# Nanobody design against a DUF1488 domain-containing protein from Rhodopseudomonas

Target sequence: MTFTSGKFRGYDGDRSVVLFSMMDDYTEVPCAISSDAMDFLDGAKRTPAAQREQQFMRLRASIEQRAEHKFVHAELEGNPAGVILRSIDFR

Starting nanobody (VHH), numbered sequentially along the chain: QVQLQESGGGLVQAGGSLTLSCAVSGLTSRVYAVGWFRQAPGKEREFVAAIRWRSGSTYYTDSVKGRFTISRDNAKNTVFLQMNSLKPEDTAVYYCAAYTSVFPTDDTSESYYDYWGQGTQVTVSS

Predicted structure:
Amino acid sequence: MTFTSGKFRGYDGDRSVVLFSMMDDYTEVPCAISSDAMDFLDGAKRTPAAQREQQFMRLRASIEQRAEHKFVHAELEGNPAGVILRSIDFR
Amino acid sequence: QVQLQESGGGLVQAGGSLTLSCAVSGLTSRVYAVGWFRQAPGKEREFVAAIRWRSGSTYYTDSVKGRFTISRDNAKNTVFLQMNSLKPEDTAVYYCAAYTSVFPTDDTSESYYDYWGQGTQVTVSS
């Protein structure tokens, strides 16, 4: 089974996440990473909203690798169900 | 997880006003939006209004725009629905609801709301 790159969907400041997707074969799986998790990975604090897309793209390989790991272990949550990455996921 | 309790329902004359309250408790830091839905006798439950928890952005169904105002008290985990210029067609059981997922794309869809109160009756007499 392959769990591959999907789309960058955007930064949601109201919910403090970057939204993106991954592909499970033909199925698009919703994914999110918290702004705090991205700052942790990047060694940053309080990255401005305008920089969040660039930050995500810089970290994308690490983000997607961890999302795949959670997906293959059936660590799904939310409505609809998907993968949510938080700082604890990258310790 | 998240618990919701409505209050403030009752009987009111057409043209009158009423304020509903929704007390939100439990894991409130995980709440992203609170909405009000209503169900009139013999009808499907319908969206009324919603407020995003952090931004305060609001959404209303067309039939209540200009008459109803949704708001929240930042110091208390309470959401209000101020209902003005009430009409008999506003008669319904009013439910507050919340969602905690980052994925919903539409605050008006009840399927995204995972936590619901028990409802409070609003009756508008002519």

All structures here are computed, and each effect on binding is a prediction drawn from the modelled complex rather than a measurement.

## Polar contacts of CDR2 and CDR3

The first variant carries p.Arg54His in CDR2 and is predicted to be strongly deleterious relative to its parent, the starting nanobody. In the parent, binder Arg54 lies against target Asp14 and forms a hydrogen bond with target Ser16. With histidine in its place, the complex can no longer be modelled with confidence. Histidine is shorter than arginine and mostly uncharged at neutral pH, so it may neither reach the serine nor complement the nearby aspartate.

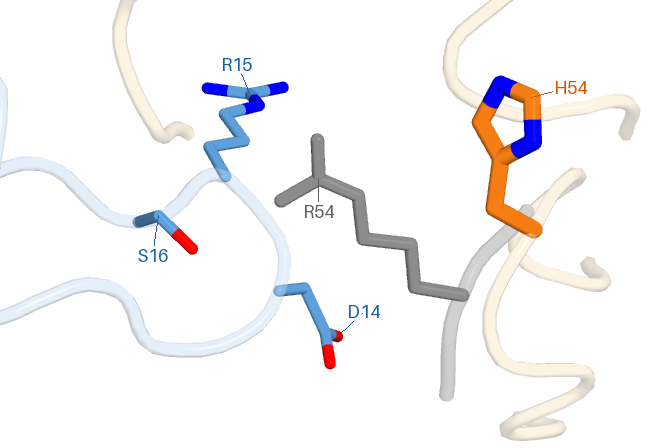
Close-up of p.Arg54His with the old side chain in gray, the new one in orange, and target Asp14, Arg15 and Ser16 in blue. Only one of the repeated predictions is pictured each time, with dashes for its possible hydrogen bonds; only those that persist from model to model count as bonds in the text.

In CDR3, p.Asp114Lys is heavily disfavored by the calculation. Binder Asp114 rests against Asn79, in a loop of the target, and hydrogen-bonds to it, whereas the lysine variant has no reliable placement on the target. The change exchanges a short hydrogen-bond acceptor for a long, positively charged donor. Loss of the pairing with Asn79 is a plausible cause, although the effects of length and charge cannot be separated.

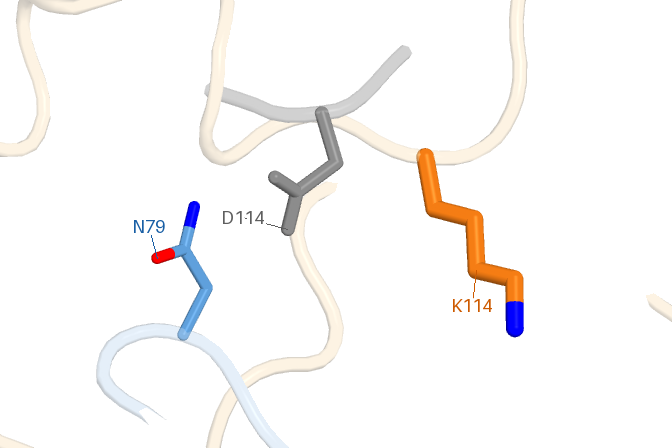
The p.Asp114Lys change beside target Asn79.

Back in CDR2, p.Arg54Asn is predicted to be highly deleterious. The parent's contacts from Arg54 to target Asp14 and Ser16 give way to a model too uncertain to interpret. Asparagine can both donate and accept hydrogen bonds, but it is short and has no charge. Taken with the histidine variant, this suggests that polarity alone is insufficient here, and that the site depends on the reach of arginine, its positive charge, or both.

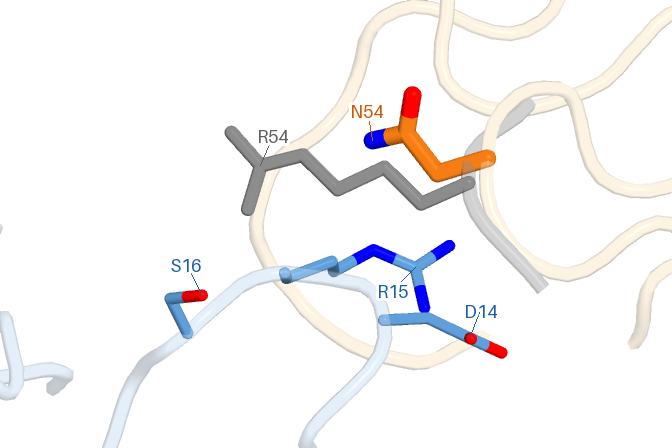
The p.Arg54Asn change with target Asp14, Arg15 and Ser16.

## Around target Asp14 and Arg15

The CDR2 change p.Arg52Gly is strongly disfavored by the calculation. In the parent, binder Arg52 forms a salt bridge with target Asp14, while also sitting close to the positive charge of target Arg15. Glycine removes the attraction and the possible repulsion together, and no dependable binding arrangement emerges. The salt bridge therefore seems to be worth more than any relief gained by taking a like charge away from Arg15.

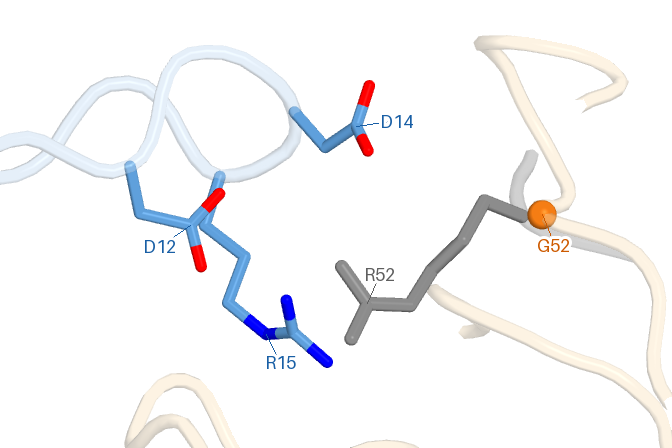
The p.Arg52Gly change near target Asp12, Asp14 and Arg15.

For p.Tyr99Arg, near the start of CDR3, the predicted effect is severely deleterious. Binder Tyr99 only grazes target Arg15 in the parent, yet the variant's position on the target is left unresolved. So slight a contact does not explain so large an effect. The new positive charge may repel Arg15, or the tyrosine ring may be needed within the nanobody to support the shape of CDR3.

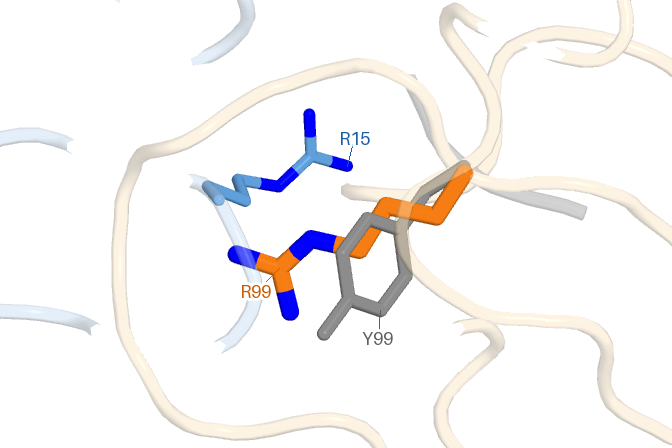
The p.Tyr99Arg change next to target Arg15.

With p.Arg52Phe in CDR2, the variant is again disfavored by a wide margin. Phenylalanine keeps a large side chain at this position and could in principle stack against target Arg15, but it cannot form the salt bridge that binder Arg52 makes with target Asp14. The resulting model of the complex is unreliable. Since glycine and phenylalanine fare alike despite their very different sizes, the missing charge pair is the simplest explanation for both.

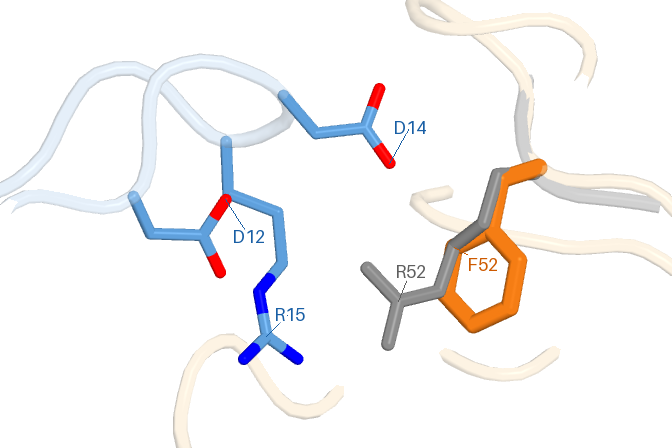
The p.Arg52Phe variant laid onto the parent's pose, with target Asp12, Asp14 and Arg15.

## The CDR3 loop and the surface beneath it

In the middle of CDR3, p.Phe103Thr is predicted to be strongly deleterious. Binder Phe103 has the most extensive contacts in the parent's interface. It nestles against target Leu19, Pro30, Cys31, Ala32, Gly82 and Ile84 in the strands, and against Gly78 and Pro80 in the adjoining loop. Threonine is much smaller and brings a hydroxyl group to this largely nonpolar patch. It probably leaves most of the surface uncovered, which would explain why the variant finds no well-defined fit.

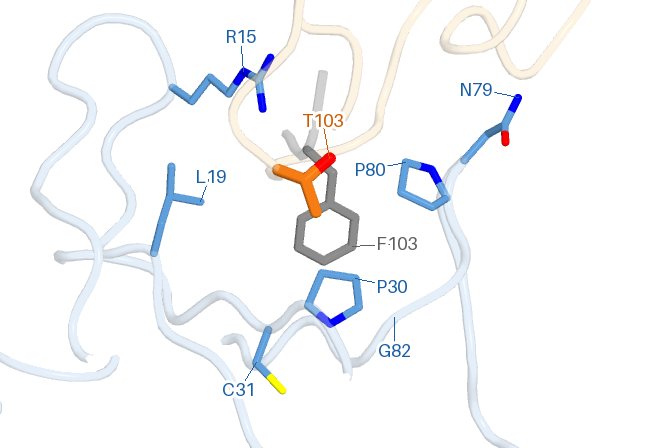
The p.Phe103Thr change among target residues including Leu19, Pro30, Cys31, Pro80 and Gly82.

One residue along, p.Pro104Asp is also heavily disfavored by the calculation. The parent's Pro104 engages target Arg15 through a backbone hydrogen bond. An aspartate might be expected to add a salt bridge to that arginine, but the calculation yields no trustworthy complex. A protruding, charged side chain may be hard to accommodate where the binder's main chain comes so close to the target.

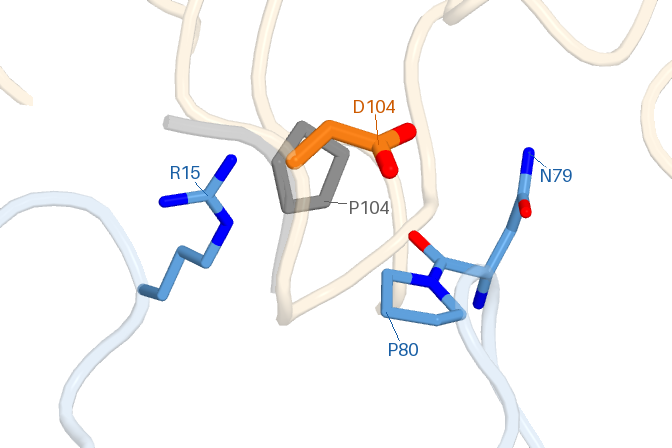
The p.Pro104Asp change with target Arg15, Asn79 and Pro80.

The more conservative CDR3 change p.Phe103Leu is predicted to be deleterious, and the effect is large. Leucine preserves the hydrophobic character that suits target Leu19, Pro30, Ala32 and Ile84, yet the parent's close fit is replaced by an uncertain one. Hydrophobicity alone is evidently not enough in these models. Together with the threonine variant, the result suggests that the patch needs the size and flat shape of an aromatic ring.

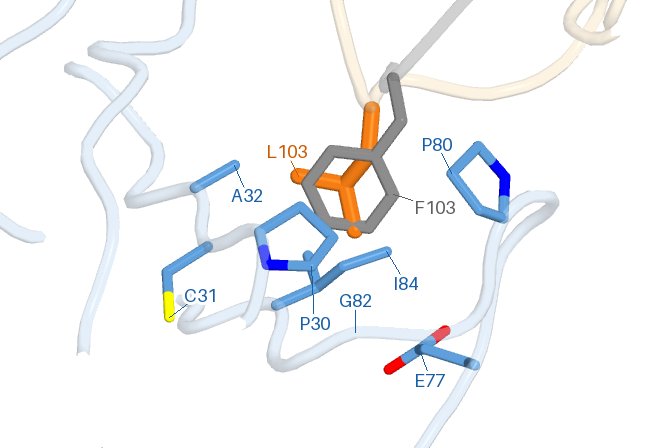
The p.Phe103Leu change among target residues including Pro30, Cys31, Ala32, Pro80 and Ile84.

The variant with p.Pro104Asn in CDR3 is strongly disfavored by the calculation. Its model is too doubtful to show whether the backbone hydrogen bond from binder position 104 to target Arg15 survives. Asparagine is about the size of aspartate but neutral, so negative charge cannot be the whole explanation for the earlier result. What the two share is a polar group projecting from the loop, which may crowd the site or be costly to strip of water.

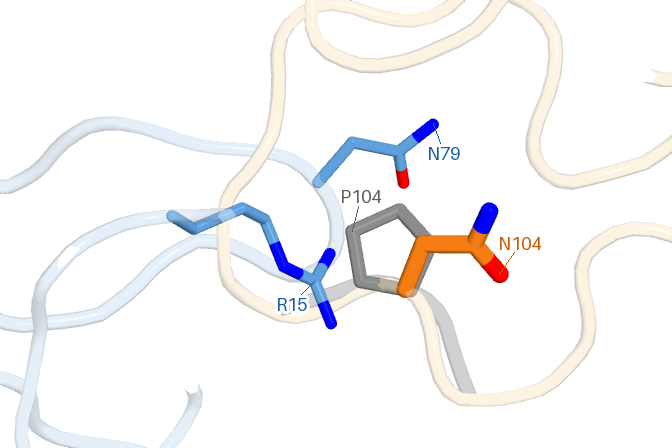
The p.Pro104Asn change beside target Arg15 and Asn79.

Farther along CDR3, p.Tyr112Asn has a predicted effect that is sharply deleterious. In the parent, binder Tyr112 lies against target Pro80, a common type of contact in which an aromatic ring meets the ring of a proline. Asparagine offers little comparable surface, and the variant cannot be placed on the target with any certainty. The tyrosine may help hold this target loop, which also touches binder Phe103.

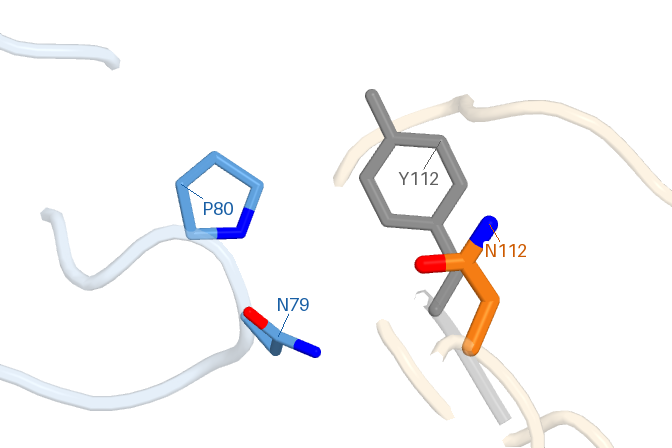
The p.Tyr112Asn change next to target Asn79 and Pro80.

The CDR3 change p.Pro104Gly is predicted to be beneficial, and this variant becomes the parent. Binder Gly104 retains the backbone hydrogen bond to target Arg15 that proline makes, and the differences appear at other residues. Binder Phe103 gains a contact with target Ala81, and binder Arg52 no longer sits close to the like charge of Arg15. Meanwhile, binder Ser101 stops resting against target Gly78 and Asn79.

Glycine has no side chain and allows a wide range of backbone angles, so it may let the loop settle slightly differently around Phe103. The aspartate and asparagine variants also remove the proline ring, which suggests that the gain comes from glycine's particular smallness or flexibility.

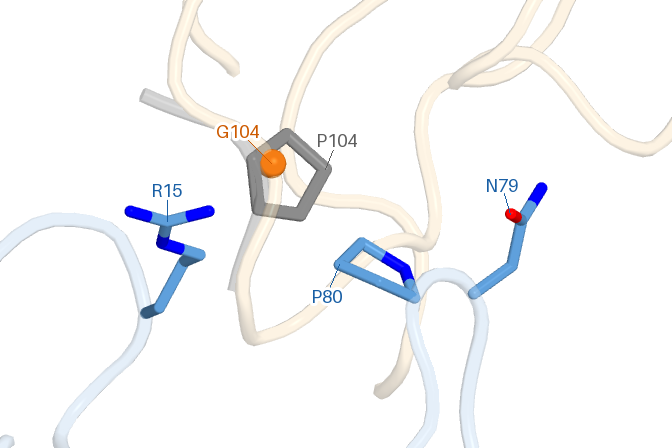
The p.Pro104Gly change with target Arg15, Asn79 and Pro80.

## Positions across the CDR loops

On the new parent, which carries Gly104, the CDR1 change p.Thr28Ile is predicted to be neutral. Neither threonine nor isoleucine makes a lasting contact with the target from this position. The added hydrophobic surface appears to have nothing to bind against, consistent with the lack of an effect. The change is not carried forward.

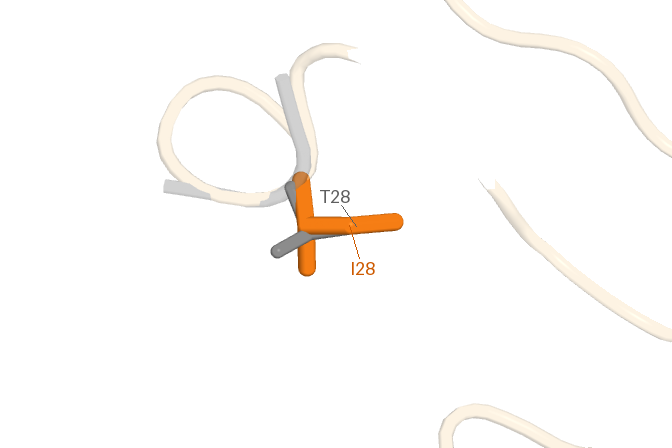
The p.Thr28Ile change, with no target residue near enough to be drawn.

Returning to CDR3, p.Gly104Glu is disfavored by a large margin. The parent's Gly104 hydrogen-bonds to target Arg15 through its backbone, while the glutamate variant gives no credible model of the complex. Glutamate reaches farther than aspartate, but the extra length does not make an acidic residue useful beside this arginine. The result supports the inference that position 104 suits a minimal or compact residue with no projecting polar group.

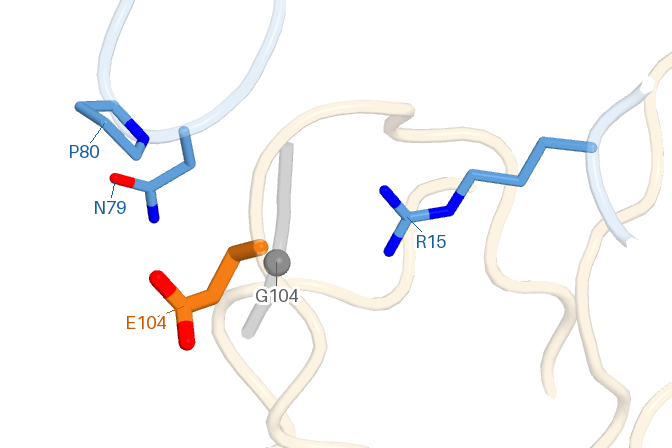
The p.Gly104Glu change with target Arg15, Asn79 and Pro80.

In CDR2, p.Trp53Leu is favored by the calculation, and the variant takes over as the parent, with Gly104 retained. Neither the tryptophan nor the leucine touches the target consistently, so direct contacts do not account for the gain. Position 53 lies between binder Arg52 and Arg54, which both engage target Asp14. A smaller side chain might help the loop present those arginines, but this is conjecture.

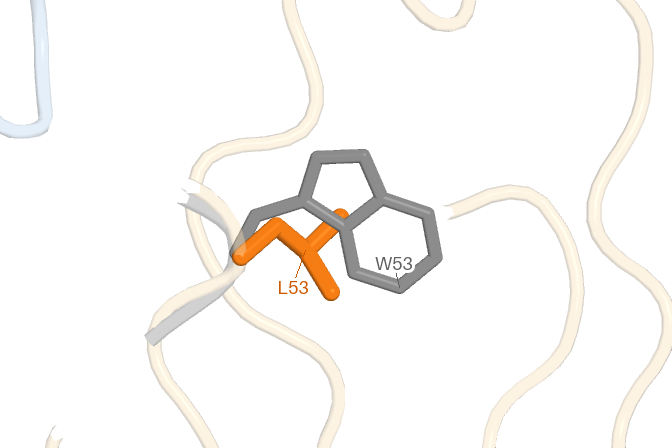
The p.Trp53Leu change, with no target residue close enough to appear.

Added to the parent with Leu53 and Gly104, the CDR1 change p.Tyr32Met is predicted to be strongly deleterious. Binder Tyr32 lies against target Arg15, where an aromatic ring can support the long side chain and interact favorably with its positive charge. Methionine is hydrophobic but flexible and has no ring, and the variant's binding arrangement cannot be established. Loss of the flat aromatic surface next to Arg15 is a likely reason.

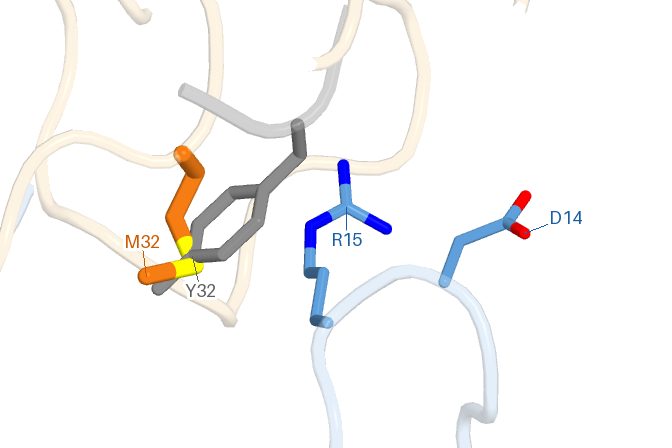
The p.Tyr32Met change beside target Asp14 and Arg15.

## The whole interface

The best design carries p.Trp53Leu + p.Pro104Gly. The calculation strongly favors it over the starting nanobody, and its interface is modelled with confidence.

Final sequence: QVQLQESGGGLVQAGGSLTLSCAVSGLTSRVYAVGWFRQAPGKEREFVAAIRLRSGSTYYTDSVKGRFTISRDNAKNTVFLQMNSLKPEDTAVYYCAAYTSVFGTDDTSESYYDYWGQGTQVTVSS

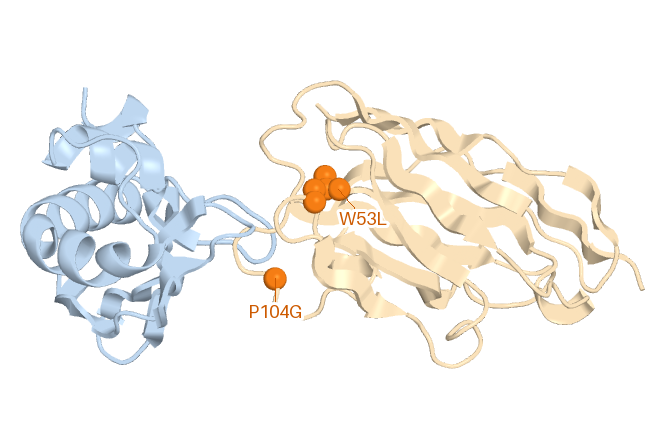
The final complex, with the target in pale blue, the nanobody in pale orange, and the side chains that differ from the start as orange spheres.

The predictions favor a binder that covers the target's nonpolar patch around Leu19, Pro30, Cys31, Ala32 and Ile84 with an aromatic ring, supplied here by Phe103. On one side of that patch, target Asp14 and Ser16 call for long, positively charged side chains at binder positions 52 and 54, while target Arg15 suits the ring of Tyr32 and backbone hydrogen bonds from Ser101, Val102 and Gly104. On the other, target Pro80 suits the ring of Tyr112, and target Asn79 a short acceptor such as Asp114. Glycine is preferred to proline at binder position 104, and leucine to tryptophan at 53, although the latter has no direct contact to explain it.

The changes to avoid, by these predictions, are smaller nonaromatic residues at binder positions 32, 103 and 112, uncharged replacements for Arg52 or Arg54, and positive charges at 99 or 114. Acidic or amide side chains at 104 are disfavored too: in these models, target Arg15 is better met there by the binder's backbone alone.